Target, a NIPSNAP domain-containing protein from an Actinomycetota bacterium: MTRIADVDYYEPKPGQAMAMLGQFAEAKALMIKAGASEVVVAQSQGGTSPGTFVFQVQYESGATFGATVDGLTTNQAWMEFWARISENPTATLVRHEMFTGVDI

Starting minibinder: MSLSSYQKEFLFFFFKIFILRKGVTDEEELRSRLIRAAKSIFGPDLDDDEWDYIVDFIDRILDAFFRSRR

All structures and binding outcomes here are computed predictions, with no experimental measurements behind them.

## Candidate 1: K8H/F57W

Binder Lys8 lay against target Val69 and formed a salt bridge with Asp70, while binder Phe57 rested on target Thr73. With the starting design as the baseline, the predicted outcome for K8H/F57W was a large loss. No reliable complex emerged. Histidine, shorter and mostly neutral, probably could not sustain the salt bridge, though the bulkier tryptophan may also have contributed.

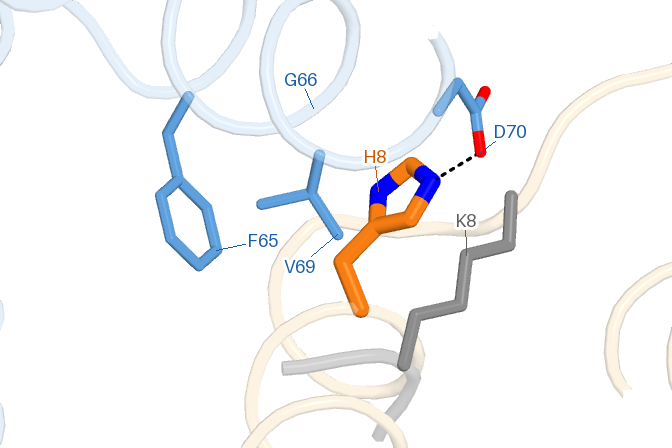
K8H near target Val69 and Asp70, with the old side chain in gray, the new one in orange and target residues in blue. Each close-up shows one of several predicted models, with close polar atoms joined by dashes; the description keeps to bonds found in a majority of the models.

## Candidate 2: F12P/R60M

Binder Phe12 nestled among target Val69, Leu72 and Trp78, and binder Arg60 touched target Thr73. By the model's reckoning, F12P/R60M was a far weaker binder than the baseline. Its placement was uncertain. Proline in mid-helix removes a backbone hydrogen bond, and here it also replaced a ring suited to a hydrophobic patch, making it the likelier cause.

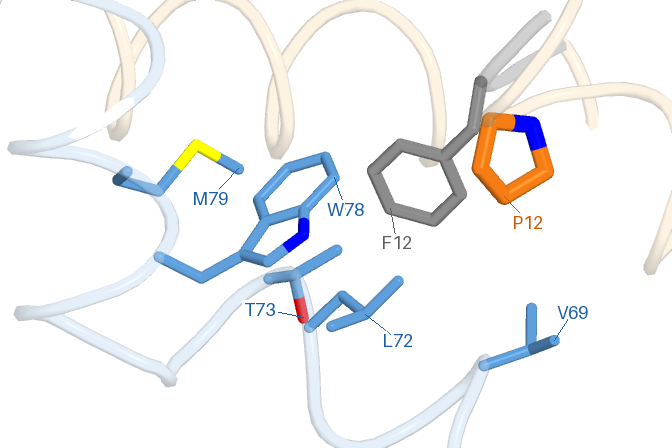
F12P, overlaid on the baseline pose, near target Val69, Leu72 and Trp78.

## Candidate 3: K8R/K16R/F65Y

Binder Lys8 paired with target Asp70, and binder Lys16 paired with target Asp8 while leaning on Trp82. The binder's Phe65 covered target Trp82, Ala83 and Ser86. Introducing K8R/K16R/F65Y sharply lowered predicted affinity, leaving no dependable binding mode. The charges and the ring were preserved, so the larger arginine tips or the added hydroxyl may have fitted poorly.

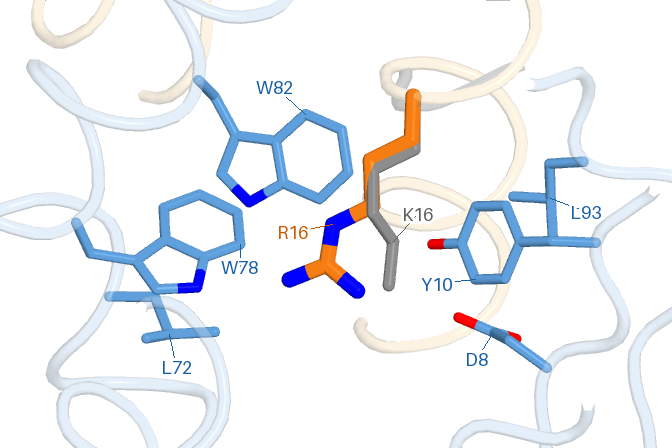
K16R, overlaid on the baseline pose, near target Asp8, Trp82 and Leu93.

## Candidate 4: Y6H/K8H/A64E

Binder Tyr6 contacted target Phe65 and Met98, binder Lys8 bridged to target Asp70, and binder Ala64 faced target Met79. Y6H/K8H/A64E yielded a much looser binder in the prediction, without a convincing pose. Plausible costs included a smaller ring, a lost positive charge and an acid placed against nonpolar methionine.

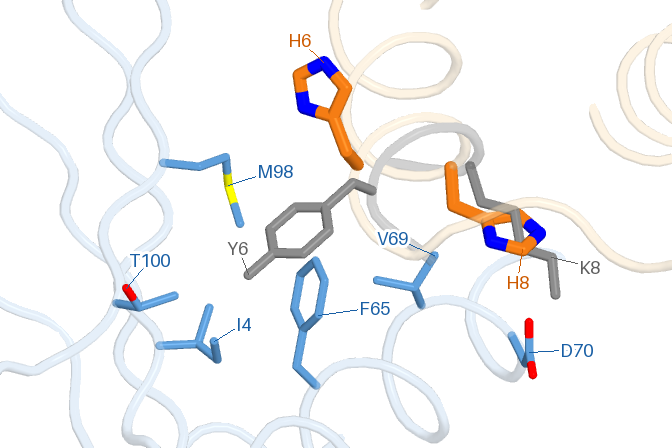
Y6H and K8H, overlaid on the baseline pose, near target Phe65, Val69, Asp70 and Met98.

## Candidate 5: Y6E/F10R/K16E

Binder Tyr6 sat on target Phe65 and Met98, binder Phe10 grazed target His96, and binder Lys16 paired with target Asp8. The computed outcome for Y6E/F10R/K16E was a heavy loss against the baseline, and the complex could not be modelled reliably. Glu16 would be expected to repel target Asp8, and Glu6 would bring charge to a greasy surface.

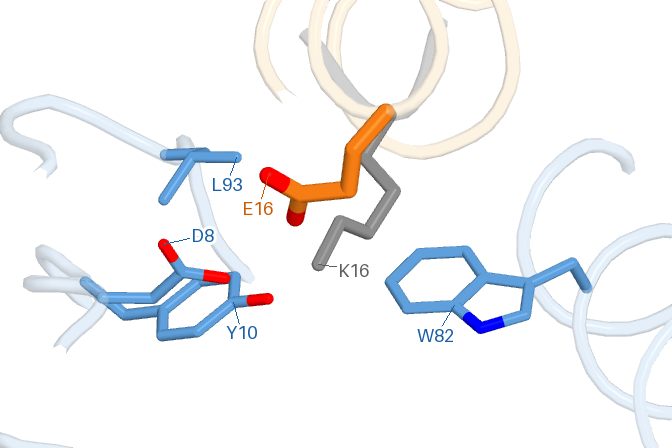
K16E, overlaid on the baseline pose, near target Asp8 and Trp82.

## Candidate 6: Y6W/L20N

Binder Tyr6 met target Phe65 and Met98, and binder Leu20 lay on target Trp82. The model judged Y6W/L20N far weaker than the baseline.

Trp6 kept those partners and reached target Ile4 and Thr100, but Asn20 only skimmed target Trp82 and its surroundings. Despite small gains elsewhere, binder Phe65 and Arg69 both lost contact with target Ser86. The wider reach of Trp6 did not bring a better result, perhaps because polar asparagine covered target Trp82 poorly.

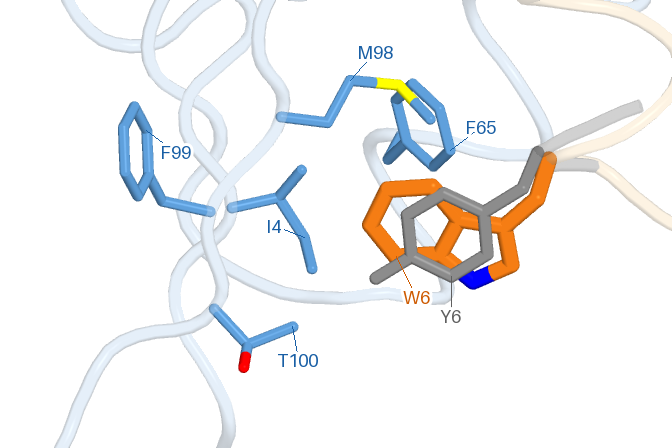
Y6W near target Ile4, Phe65, Met98 and Thr100.

## Candidate 7: R60H/A64I

In the binder's third helix, Arg60 touched target Thr73 and Ala64 touched target Met79. Introducing R60H/A64I greatly reduced modelled affinity.

Both contacts survived, and His60 added a hydrogen bond to the backbone of target Thr73. Again, however, binder Phe65 and Arg69 parted from target Ser86. Branched isoleucine may have nudged the helix out of position.

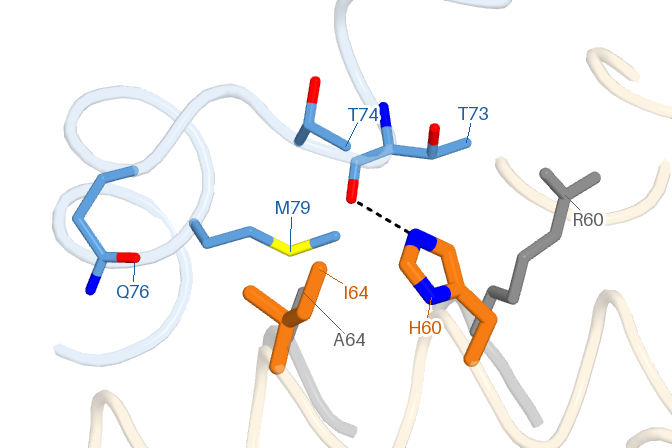
A64I and R60H near target Thr73 and Met79.

## Candidate 8: F10Y/F15V/A64G

Binder Phe10 brushed target His96, binder Phe15 lay against target Trp78, and binder Ala64 met target Met79. F10Y/F15V/A64G gave a much looser predicted binder, with no trustworthy pose. Valine and glycine both offer less packing surface and favor helices less than the residues they replaced, which may explain the drop.

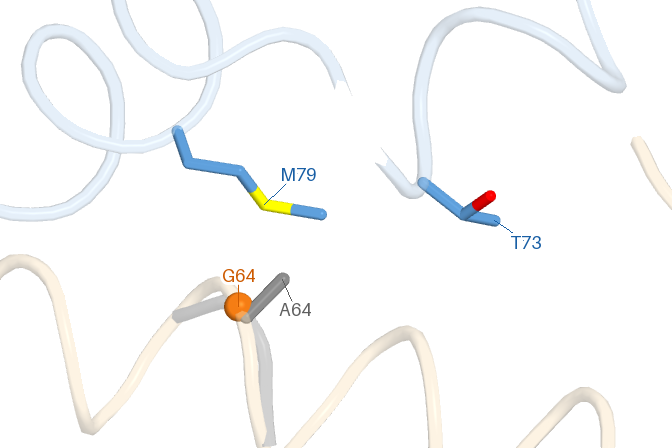
A64G near target Thr73 and Met79.

## Candidate 9: S5Q/F10S/S68M

Binder Ser5 touched target Phe65, binder Phe10 lay at the edge of target His96, and binder Ser68 sat against target Met79 and Glu80. The predicted result for S5Q/F10S/S68M was a large loss relative to the baseline.

Gln5 additionally reached target Gly66 and Met68 reached target Gln76, while Ser10 made no lasting contact. Among other shifts, binder Tyr6 left target Phe65 and binder Glu9 lost its hydrogen bond to target His96. The longer side chains may have displaced better interactions, or the missing ring may have loosened the first helix.

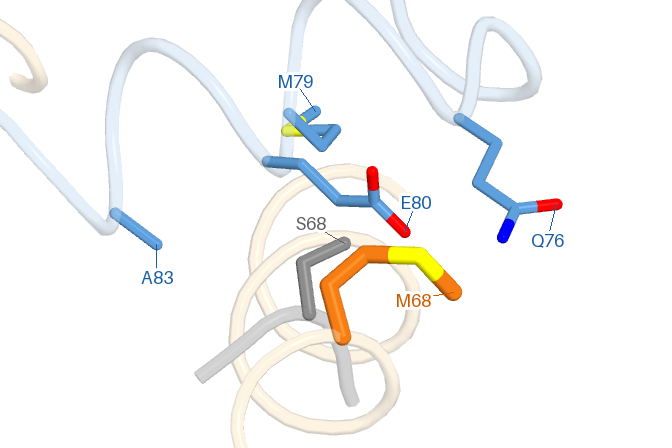
S68M near target Gln76, Met79 and Glu80.

## Candidate 10: K16R/I61F

Binder Lys16 engaged target Asp8 and Trp82, whereas binder Ile61 hardly reached target Thr73 and Met79. In the model, K16R/I61F bound far more weakly than the baseline and had no well-defined placement. This second setback involving K16R suggested that positive charge alone was insufficient there, although Phe61 could instead have crowded the binder's own helices.

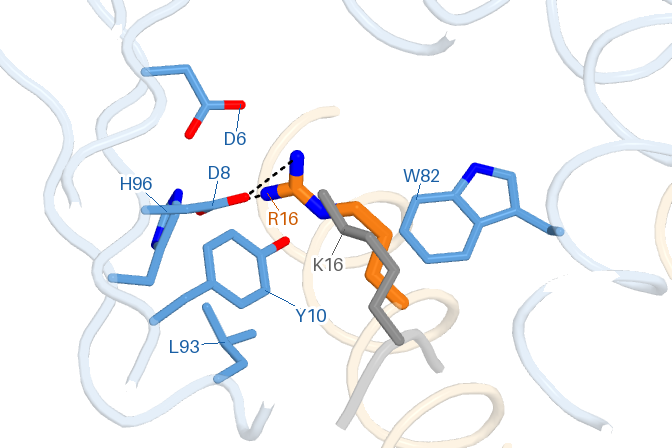
K16R near target Asp8, Trp82 and Leu93.

## Candidate 11: F12V/F15P

Binder Phe12 and Phe15 both contacted target Trp78, with Phe12 also covering Val69 and Leu72. Introducing F12V/F15P lowered predicted affinity steeply, and no credible complex formed. Removing both rings probably left this hydrophobic patch uncovered, while proline may have bent the helix.

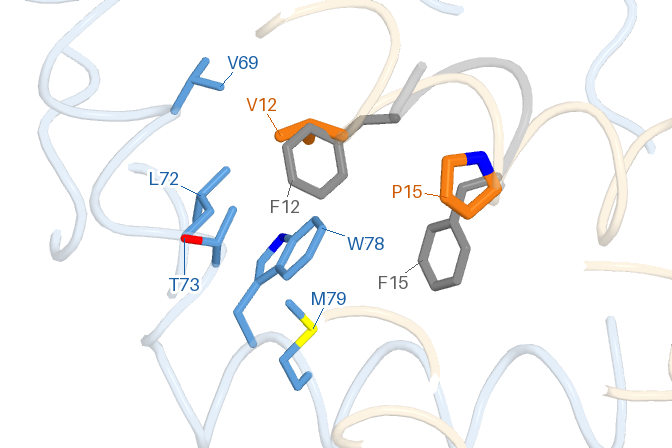
F12V and F15P near target Val69, Leu72 and Trp78.

## Candidate 12: M1F/I17R/L20E

Binder Met1 had no stable partner, binder Ile17 touched target Leu93, and binder Leu20 touched target Trp82. M1F/I17R/L20E yielded a looser predicted binder, though the drop was milder than the earlier ones.

Phe1 found target Ile4, and Arg17 stayed on target Leu93. Glu20 remained against target Trp82 and hydrogen-bonded to the Leu93 backbone, but binder Arg69 lost its hydrogen bond to target Ser86. The cost of placing an acid on a nonpolar surface may have outweighed the additions.

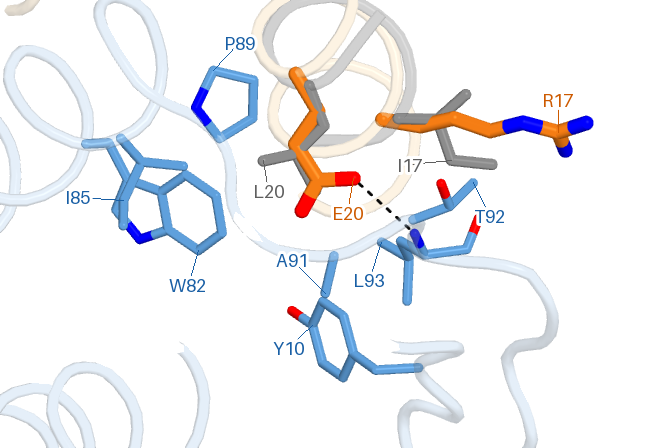
L20E and I17R near target Trp82 and Leu93.

## Candidate 13: Y6N/I19V/F65Y

Binder Tyr6 covered target Phe65 and Met98, while binder Ile19 and Phe65 both met target Trp82 and Ser86. The modelled outcome for Y6N/I19V/F65Y was a severe loss against the baseline, with the pose unresolved. Each mutation shrank a side chain or made it more polar, so hydrophobic packing probably suffered at both ends of the interface.

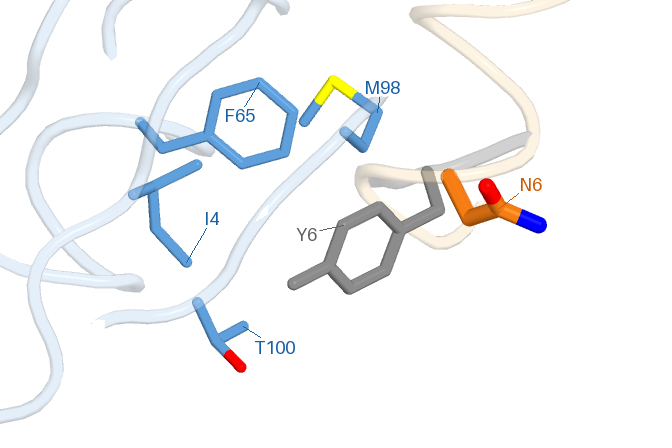
Y6N, overlaid on the baseline pose, near target Phe65 and Met98.

## Candidate 14: S68A/R69K

Binder Ser68 lay against target Met79 and Glu80. Binder Arg69 touched target Ala83, hydrogen-bonded to Ser86 and formed a salt bridge with Glu87. By the model's estimate, S68A/R69K was a stronger binder than the baseline, and it became the new baseline.

Ala68 and Lys69 kept the same interactions, so the contacts did not explain the gain. Alanine favors helices more than serine does and may have suited target Met79 better, but neither mutation was tried alone.

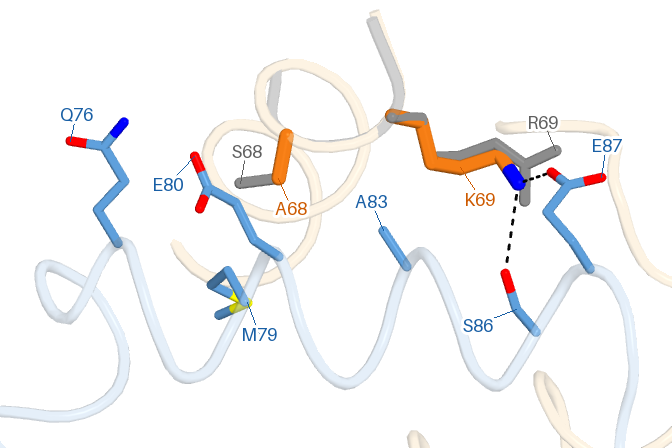
S68A and R69K near target Met79, Glu80, Ser86 and Glu87.

## Candidate 15: E9Y/A68L

Binder Glu9 touched target Phe65 and hydrogen-bonded to His96, but sat close to the like-charged target Asp6. Binder Ala68 faced target Met79 and Glu80. Introducing E9Y/A68L into the new baseline cut predicted affinity drastically, leaving the binding mode uncertain. Tyrosine removed the like-charge pairing but may have been too large. Leucine at position 68, like methionine earlier, may also have needed too much room.

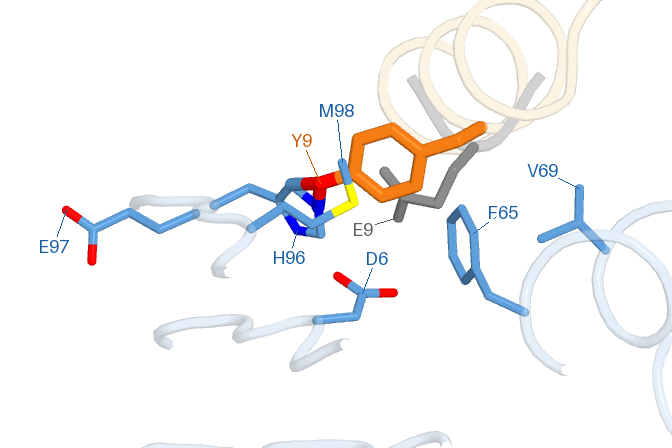
E9Y near target Asp6, Phe65 and His96.

## Candidate 16: F10L/F57H

In this baseline, binder Phe10 rested on target His96 and binder Phe57 on target Thr73. F10L/F57H produced a far looser binder in the calculation, with no reliable placement. These modest contacts hardly accounted for so large a drop, and the rings may also have supported the binder's fold.

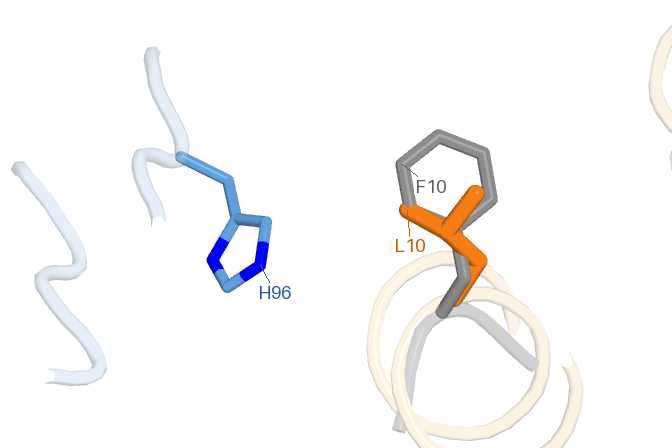
F10L, overlaid on the baseline pose, near target His96.

## Candidate 17: S5M/K16E/F57W

Binder Ser5 touched target Phe65, and binder Phe57 touched target Thr73. Binder Lys16 paired with target Asp8 while lying against Trp82 and Leu93. The predicted outcome for S5M/K16E/F57W was a major loss against the baseline, and no convincing complex was found. Charge reversal beside target Asp8 was again a likely cause, though F57W had also featured in an earlier loss.

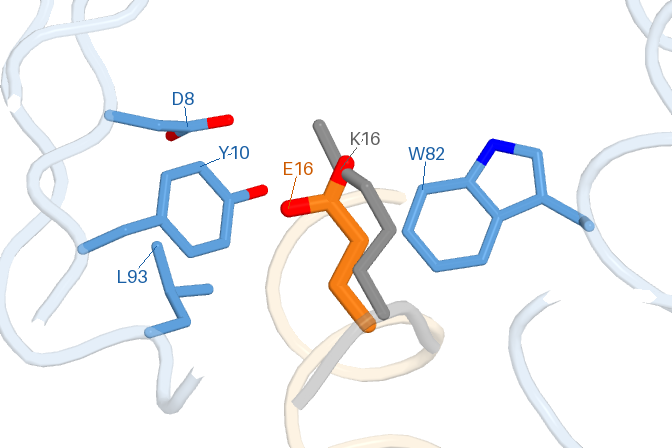
K16E near target Asp8, Trp82 and Leu93.

## Candidate 18: S5P/E9S/I17K

Binder Ser5 met target Phe65, binder Glu9 hydrogen-bonded to target His96 beside the acidic Asp6, and binder Ile17 rested on target Leu93. The model rated S5P/E9S/I17K a stronger binder than the baseline, and all three mutations were kept.

Pro5 contacted target Phe65 and Gly66 from near the start of the first helix, where proline is usually tolerated. Ser9 hydrogen-bonded to target Asp6 and His96 and touched Phe65 and Met98. Lys17 stayed against target Leu93 and hydrogen-bonded to its backbone. Binder Phe10 gained target Met98 and binder Phe13 gained target Arg95, while binder Arg60 left target Thr73. Exchanging repulsion at target Asp6 for a hydrogen bond, without adding bulk, was a plausible reason, although no mutation could be credited alone.

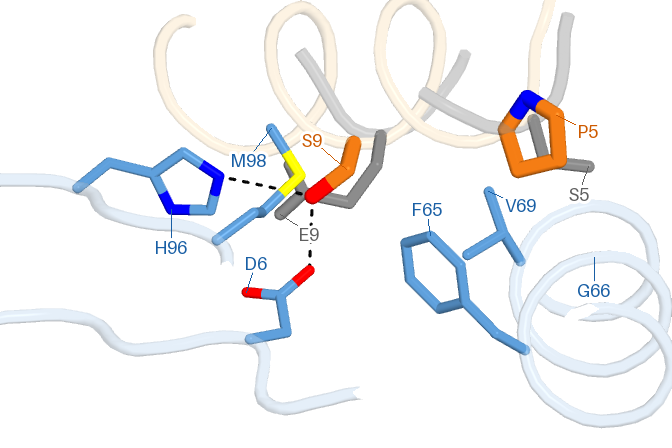
E9S and S5P near target Asp6, Phe65, Gly66 and His96.

## What the predictions favor

The best design carried S5P/E9S/I17K/S68A/R69K and had a confidently modelled interface, with better predicted binding than the start.

Final sequence: MSLSPYQKSFLFFFFKKFILRKGVTDEEELRSRLIRAAKSIFGPDLDDDEWDYIVDFIDRILDAFFRAKR

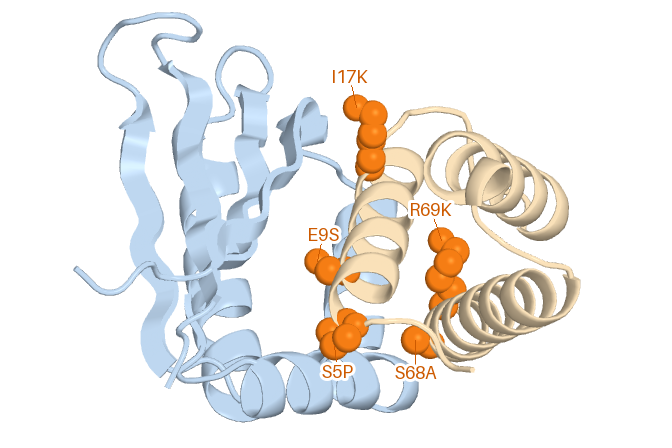
The final complex, with the target in pale blue, the binder in pale orange and the side chains that differ from the start as orange spheres.

The predictions favored broad hydrophobic coverage from the binder's first helix. Aromatic Tyr6 covered target Phe65 and Met98, Phe12 and Phe15 covered the patch around target Trp78, and Phe10 and Phe13 met the strand carrying target His96. Binder Ile19 and Leu20 gathered around target Trp82, joined from the third helix by Phe65, while binder Phe57 rested on target Thr73.

Polar groups fared best when matched to their neighbors. The preferred design had binder Lys8, Lys16 and Lys69 opposite target Asp70, Asp8 and Glu87, respectively, and binder Lys17 at the backbone of target Leu93. Compact residues appeared to suit the close approaches: proline at binder position 5, neutral serine at 9 beside target Asp6, and alanine at 64 and 68 against target Met79.

Because mutations always came in groups, these preferences remain inferences. The predictions argued against acids facing target Asp6 or Asp8, arginine at binder position 16, polar replacements for Leu20, bulk at positions 9, 64 and 68, loss of the interface's aromatic rings, and proline in mid-helix.